User: The target is a DUF3037 domain-containing protein from Actinomycetes.

Target sequence: MAARSAGQAGSAAVNEGTCAERDVFEYALLRVVPRVERGETMNAGVVLYCRARSLVVARTHLDEDRLRALDPHADPVGVRAALHAAERVCDGGDAAGQAAGDAPGSRFRWLVAPRSTVVQPGPVHTGLTCDPEAEAERLLELLVR

Starting minibinder sequence: QDDSEFLLKAFKFEMKYALRNYKRRGGPSKKEKERAFEQTFERYKILFKNKDGLKELAKTYKFFKDKFKFQ

This is the structural model for those sequences.
């Protein structure tokens, strides 16, 4: 990527949505593990990070029928709360947090760190996109819904 | 609005989840459970905006950590 013109990000005159300027993004799925001892997972969200845009976004969707099929005793209210907490990590509403200006990269790292909890991240993948927020929505539709 | 109460409820759910399965054959090892406890606590710490909320989070974490030793 060193051959990219230094003004490509500074080519603000180019309309948004053109694919002439693609940015690297990283993403992981957010998975629900209703019973850790069985190791079964279901996709329930996506978290996406784009360093060039200082952007981290999470989108979640809990299919309660699928959850019930994996574990008829699951607590969907609790699972939704855990997914919602993950979305709050990405929301800009924490600007007045303990340390002002926590970088989106730090919040992405929080969300994708391996853990044996009810919501677990999948592996981190990379790609290129002209529109990171649209990419997050596309990934949610393709891989989660 | 005070996100501390909501976040504490979410944290309690995650800790209860981890605790439920620690005695079953085929579940995570003791080290994996301890790591999950510690990582969950560290992750939730960054979401709290004030000292009172952090104090309640720490008390809740200690309660579950002590209970884990009984499970």
């Amino acid at each position: 990527m060193a051959a990219r013109s230094a003004g490509q990000a500074g080519s603000a005159a180019v309309n948004e949505g053109t694919c002439a300027e693609r940015d690297v993004f990283e993403y992981a799925l957010l998975r629900v593990v209703p019973r850790v001892e069985r190791g079964e997972t279901m996709n329930a969200g996506v978290v996406l990070y784009c360093r060039a845009r200082s952007l981290v976004v999470a989108r979640t969707h809990l299919d309660e029928d699928r959850l019930r099929a994996l574990d008829p005793h699951a607590d969907p209210v609790g699972v939704r709360a855990a997914l919602h907490a993950a979305e709050r990590v990405c929301d800009g509403g924490d600007a007045a947090g303990q340390a002002a200006g926590d970088a989106p990269g730090s919040r992405f790292r929080w969300l994708v760190a391996p853990r044996s909890t009810v919501v677990q991240p999948g592996p981190v993948h990379t790609g290129l996109t002209c529109d990171p927020e649209a990419e997050a929505e596309r990934l949610l539709e393709l891989l989660v819904r | 609005q005070d996100d501390s109460e909501f976040l504490l409820k979410a944290f309690k759910f995650e800790m209860k989840y981890a605790l439920r399965n620690y005695k079953r054959r085929g579940g995570p090892s003791k080290k994996e459970k301890e790591r999950a406890f510690e990582q969950t606590f560290e992750r939730y710490k960054i979401l709290f905006k004030n000292k009172d909320g952090l104090k309640e989070l720490a008390k809740t974490y200690k309660f579950f950590k002590d209970k884990f030793k009984f499970q």

Reply: Every structure and every change in binding described here is a computed prediction, not a measurement.

User: The binder's E14, in helix 1, rests against target A82. Is the E14Y variant worse at binding than the starting design?

Reply: Yes, it is predicted to be worse, and the complex cannot be modelled reliably. Tyrosine may be too bulky here. The starting design remains the current lead.

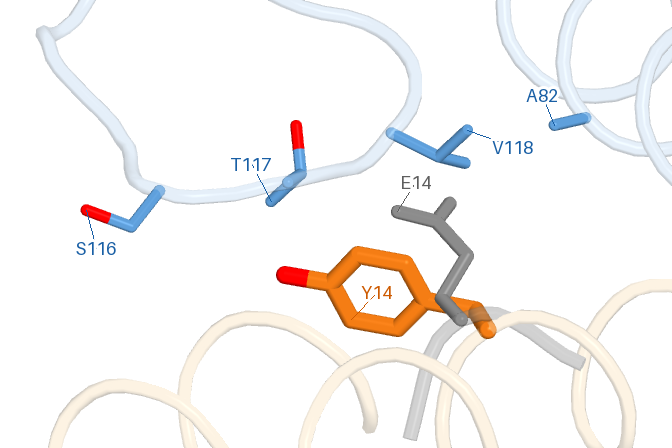
E14Y near target A82, T117 and V118, with the old side chain gray, the new one orange and target residues blue. The close-ups each come from a single predicted structure, whose polar contacts are dashed; the discussion ignores those that don't recur across predictions.

User: The binder's F13, in helix 1, contacts target D75, G78, V79 and V118, while its loop residue K49 has no lasting contact. Is binding gained or reduced with F13Q/K49R?

Reply: Reduced, in the prediction, with no dependable binding position. Putting polar glutamine on a largely nonpolar patch is a plausible cause, but this variant cannot separate the mutations.

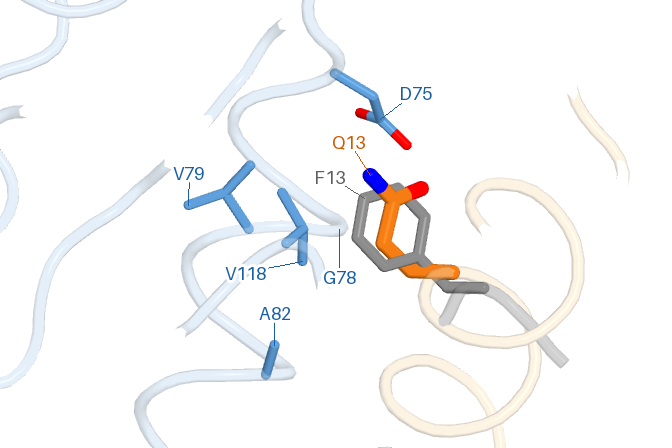
F13Q with target D75, G78, V79 and V118.

User: The binder's I46, in helix 2, lies against target W110. Up, down or flat: how does I46V affect binding?

Reply: Up, by prediction. The smaller valine still meets W110, so the contacts do not explain the gain. This variant becomes the current lead.

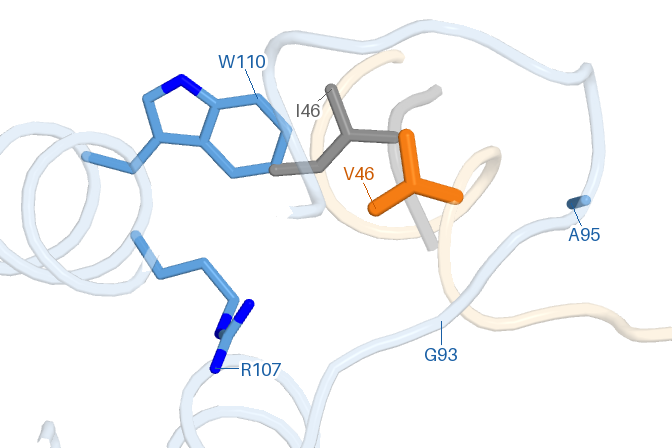
I46V beside target W110.

User: The binder's L7, in helix 1, only grazes target A85 and R88. Is L7Y deleterious to binding?

Reply: Yes, it is predicted to be deleterious. Tyrosine sits more fully against both residues, while the binder's Y17 loses its hydrogen bond to the target's V36 backbone. The ring may fit awkwardly in this pose, and the mutation is left out.

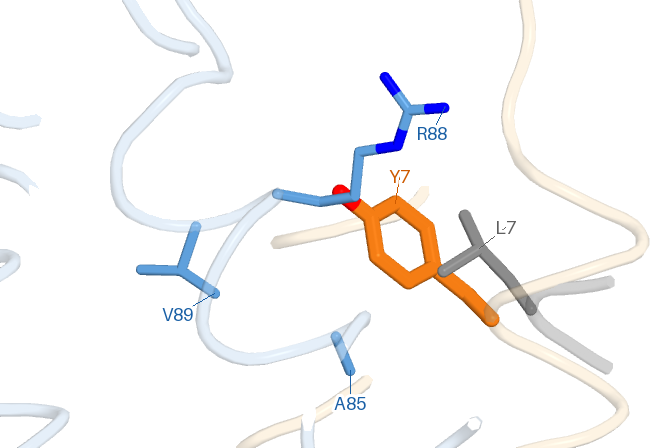
L7Y with target A85, R88 and V89.

User: Is F13W, at the binder position facing target D75, G78, V79 and V118, worse than the current lead?

Reply: Yes, predicted binding is far worse, and no credible pose emerges. The larger ring system probably overfills a space that suits phenylalanine.

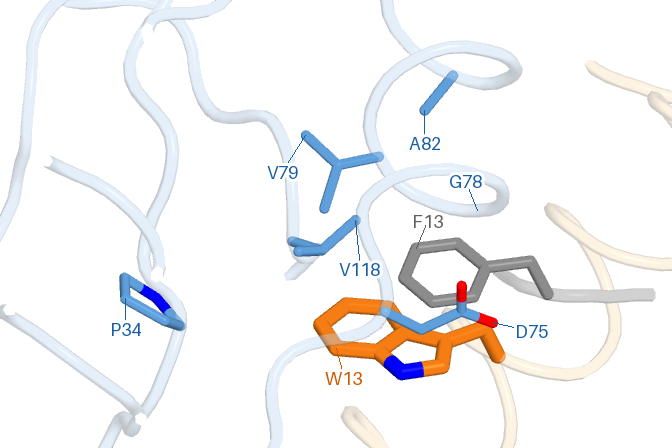
F13W among target D75, G78, V79 and V118.

User: In the binder's helix 1, A10 touches target A81. Y17 lies against target V36, T117 and V118 and hydrogen-bonds to the V33 and V36 backbone. Is binding gained or reduced with A10V/Y17S?

Reply: Neither; it is predicted to be about unchanged, so the current lead stays. The binder shifts and valine adds target A82 and A85, but serine merely brushes V118. A gain and a loss may be cancelling.

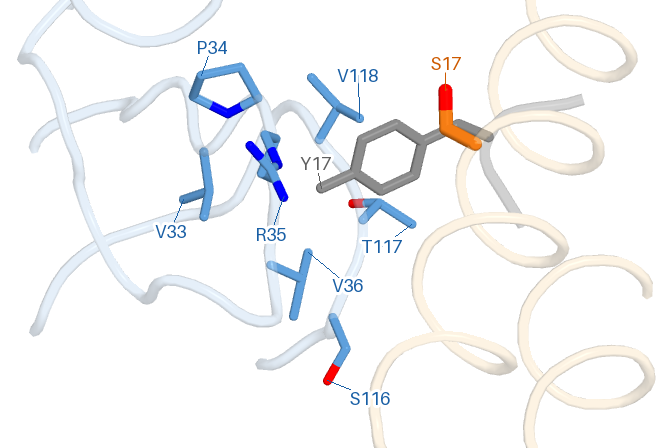
Y17S with target V33, V36, T117 and V118.

User: Take A10V alone, at the binder position touching target A81. Up, down or flat?

Reply: Up, by a large predicted margin, making this the current lead. Valine spans target A81, A82 and A85, likely filling space above their small side chains. The pose shifts, and the binder's E14 leaves A82 to hydrogen-bond with the target's V118 backbone. The comparison suggests that Y17S erased this benefit in the previous variant.

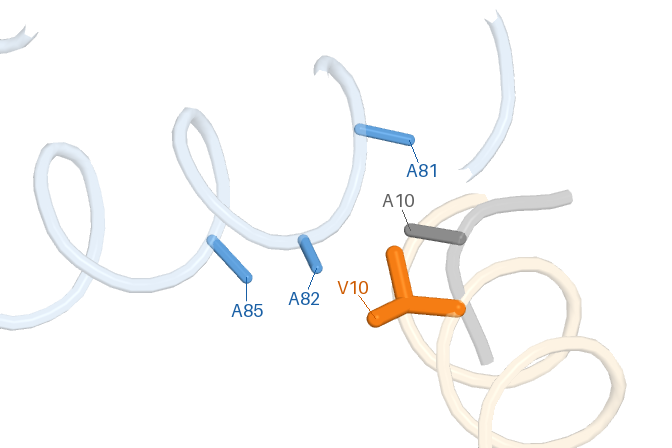
A10V facing target A81, A82 and A85.

User: The binder's K49 now leans on target Q98. Is K49G deleterious?

Reply: Yes, severely so in the prediction, which finds no trustworthy pose. Glycine removes the side chain and may also make the binder's loop too flexible.

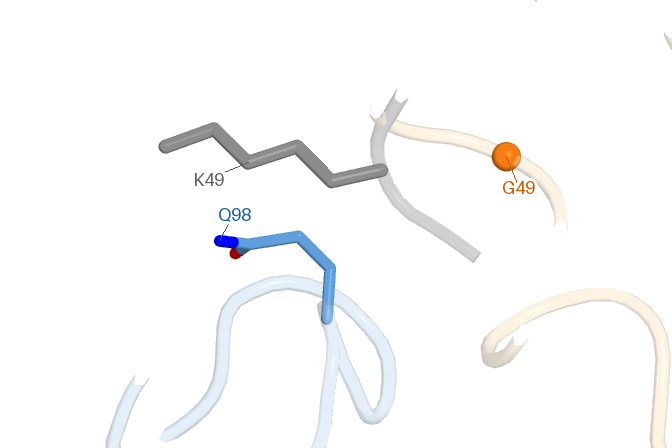
K49G near target Q98, with the variant laid onto the earlier design's pose.

User: The binder's R43, in helix 2, hydrogen-bonds to the target's W110 backbone and lies against W110 and the like-charged R115. Is R43H worse than the current lead?

Reply: No, it is predicted to be equivalent, and is not kept. Histidine preserves those contacts without the charge repulsion, but the binder's Y17 loses its hold on target V33, V36 and T117, perhaps offsetting any benefit.

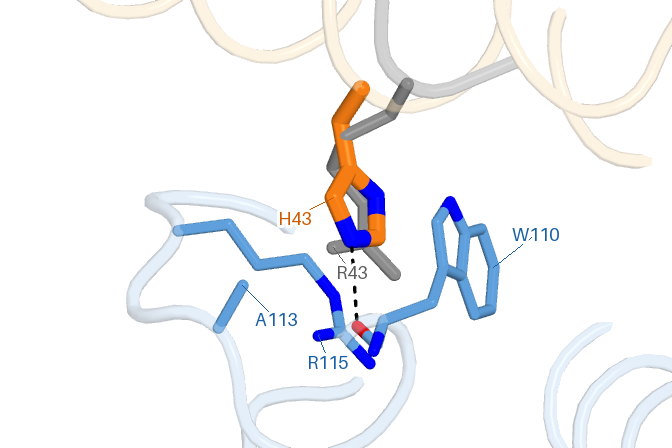
R43H with target W110 and R115.

User: In the binder's helix 1, L7 now has no stable contact, and R20 forms a salt bridge with target D71. Is binding gained or reduced with L7Y/R20A?

Reply: Gained, greatly, according to the prediction, and this becomes the current lead. Tyrosine lies on target A85 and hydrogen-bonds to the A95 backbone, while alanine gives up the salt bridge. The shift that came with A10V may have made room for a tyrosine that hurt earlier, but neither mutation is tested alone on this background.

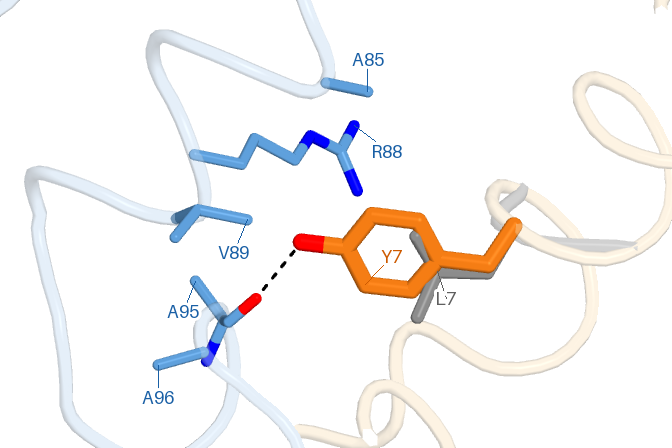
L7Y with target A85, R88 and A95.

User: The binder's F6, in helix 1, covers target A81, H84, A85 and R88, and its loop residue G26 skims target E37. Up, down or flat for F6L/G26E?

Reply: Down, as predicted. Leucine keeps the same partners, glutamate finds none, and the binder's P28 leaves target V36. Either a smaller nonpolar surface or a reshaped loop could be responsible. Neither mutation is kept.

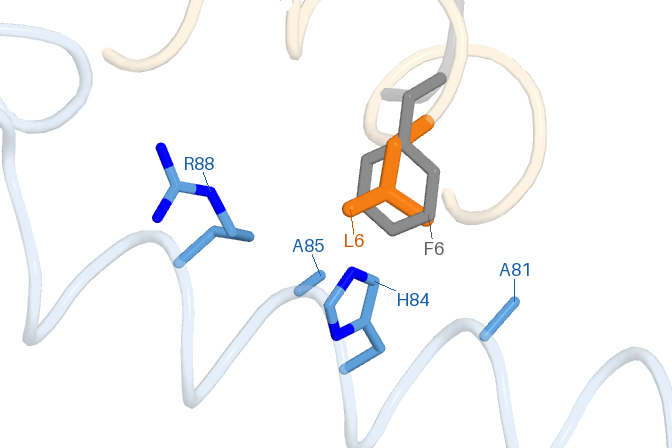
F6L against target A81, H84, A85 and R88.

User: In the current lead, R43 still meets target W110 and R115. Is R43H deleterious on this background?

Reply: No, it is predicted to be neutral. Histidine retains those contacts and adds a hydrogen bond to W110, suggesting that the positive charge matters little. R43 stays.

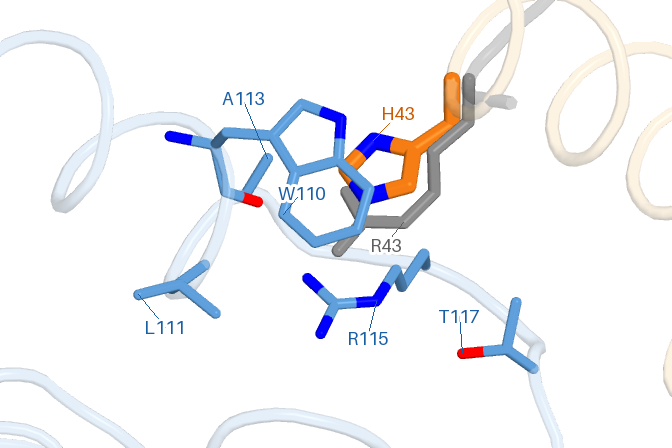
R43H beside target W110 and R115.

User: The binder's Q39, in helix 2, lightly touches target P114, R115 and S116. Is Q39E worse than the current lead?

Reply: No, predicted binding is equivalent. Glutamate forms no persistent contact, even with the positive R115 nearby, so this position seems peripheral. Q39 stays.

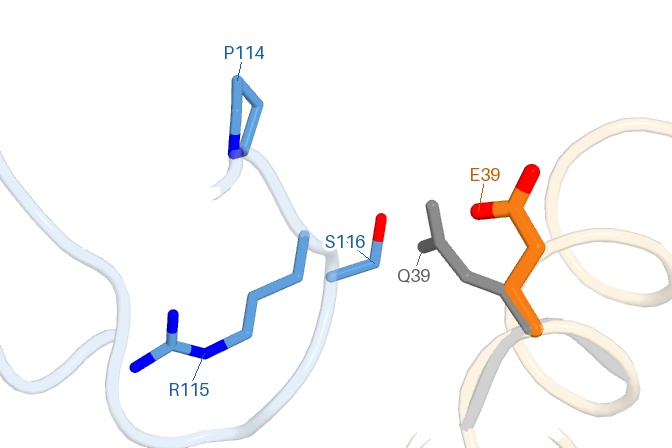
Q39E near target P114, R115 and S116.

User: The binder's Y7 rests on target A85 and hydrogen-bonds to the A95 backbone. Is binding gained or reduced with Y7W?

Reply: Reduced, by prediction, so Y7 stays. Tryptophan contacts target A85, R88 and V89 but loses the hydrogen bond, and the binder's F6 slips off target A81. A well-placed hydroxyl seems to be worth more than extra bulk.

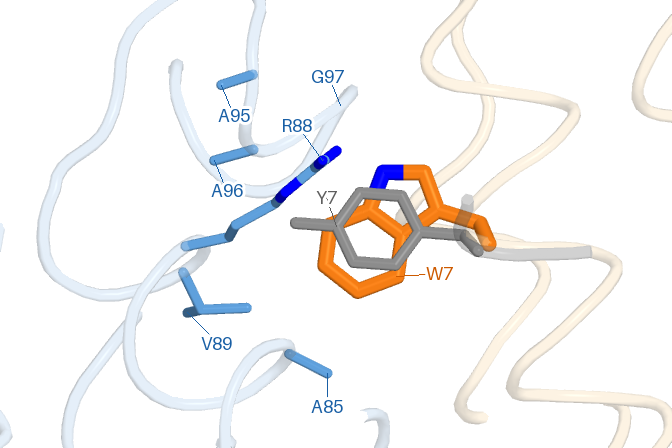
Y7W with target A85, R88, V89 and A95.

User: The binder's K49 now touches target G97 and forms a salt bridge with D94. Up, down or flat for K49R?

Reply: Flat, in the prediction, and K49 stays. Arginine moves to target Q98 and hydrogen-bonds to its backbone, apparently an even trade. This also points to F13Q as the likelier problem in F13Q/K49R, though the background differs.

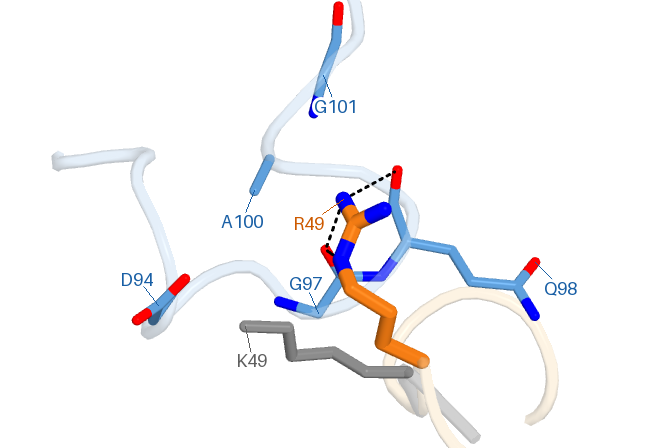
K49R with target D94, G97 and Q98.

User: The binder's F13 still sits on target D75, G78, V79 and V118. Is F13E deleterious?

Reply: Yes, strongly deleterious to predicted binding. Glutamate keeps only its contact with G78 and brings a negative charge close to D75. Repulsion probably compounds the loss of nonpolar contact.

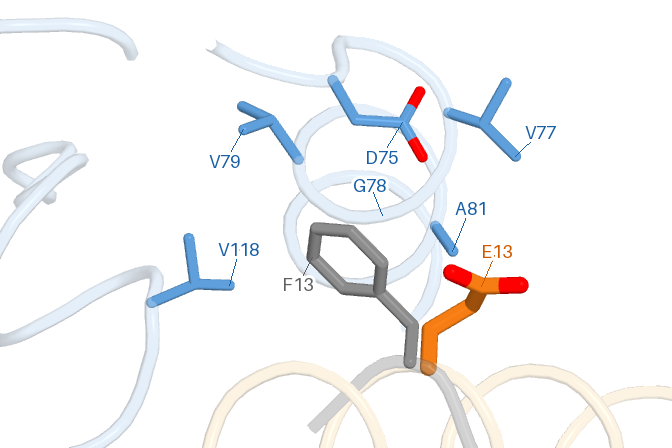
F13E with target D75, G78, V79 and V118.

User: The binder's Q39 grazes target P114, R115 and S116. Its V46 touches target W110 and forms a backbone hydrogen bond with A99. Is Q39S/V46L worse than the current lead?

Reply: No, it is predicted to be equivalent, and is not adopted. Serine makes no regular contact, while leucine keeps valine's contacts and adds a backbone hydrogen bond to target Q98. Both positions seem tolerant, although opposing effects could be hidden.

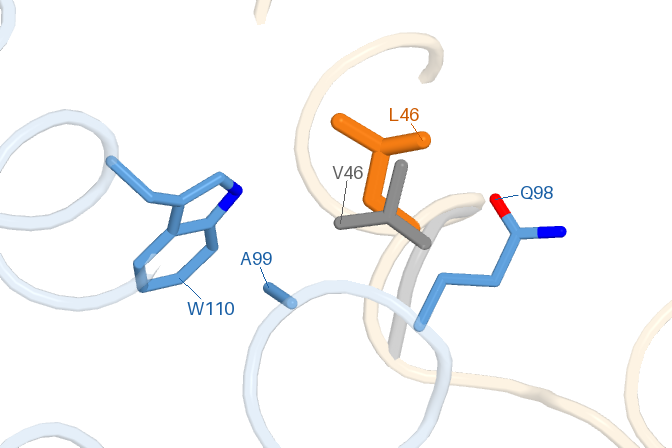
V46L with target Q98, A99 and W110.

User: Which design is best overall, and what does this target want from a binder?

Reply: The best is L7Y/A10V/R20A/I46V, predicted to bind far better than the starting design: QDDSEFYLKVFKFEMKYALANYKRRGGPSKKEKERAFEQTFERYKVLFKNKDGLKELAKTYKFFKDKFKFQ

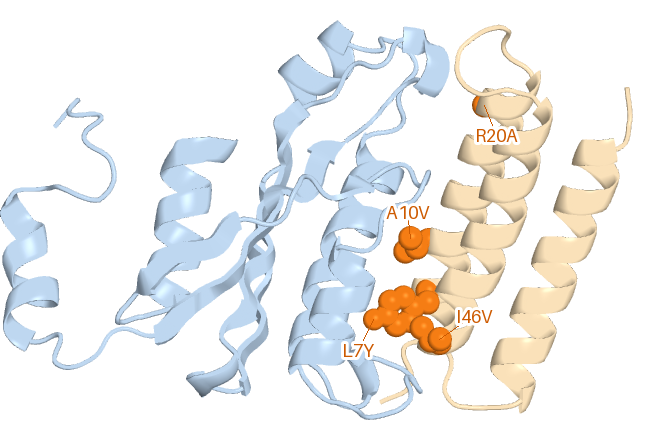
The final complex, with the target pale blue, the binder pale orange and side chains that differ from the start as orange spheres.

The predictions favor closely fitted nonpolar side chains on the binder's helix 1, facing the target helix from G78 to V89. Position 13 prefers phenylalanine, and position 10 prefers valine to alanine. F6 covers target A81, H84, A85 and R88. Tyrosine at position 7 reaches the target's A95 backbone, but appears in a favored design only alongside V10 and A20. The binder's E14 and Y17 anchor the target's V118 and V33 backbone, respectively.

Around target W110, the predictions favor valine over isoleucine at binder position 46, with leucine apparently tolerated, and accept arginine or histidine at 43. Position 49 takes a long, positive side chain, and 39 seems permissive.

They disfavor tryptophan or glutamate at binder position 13, and probably glutamine too, along with tyrosine at 14, tryptophan at 7, glycine at 49 and likely serine at 17.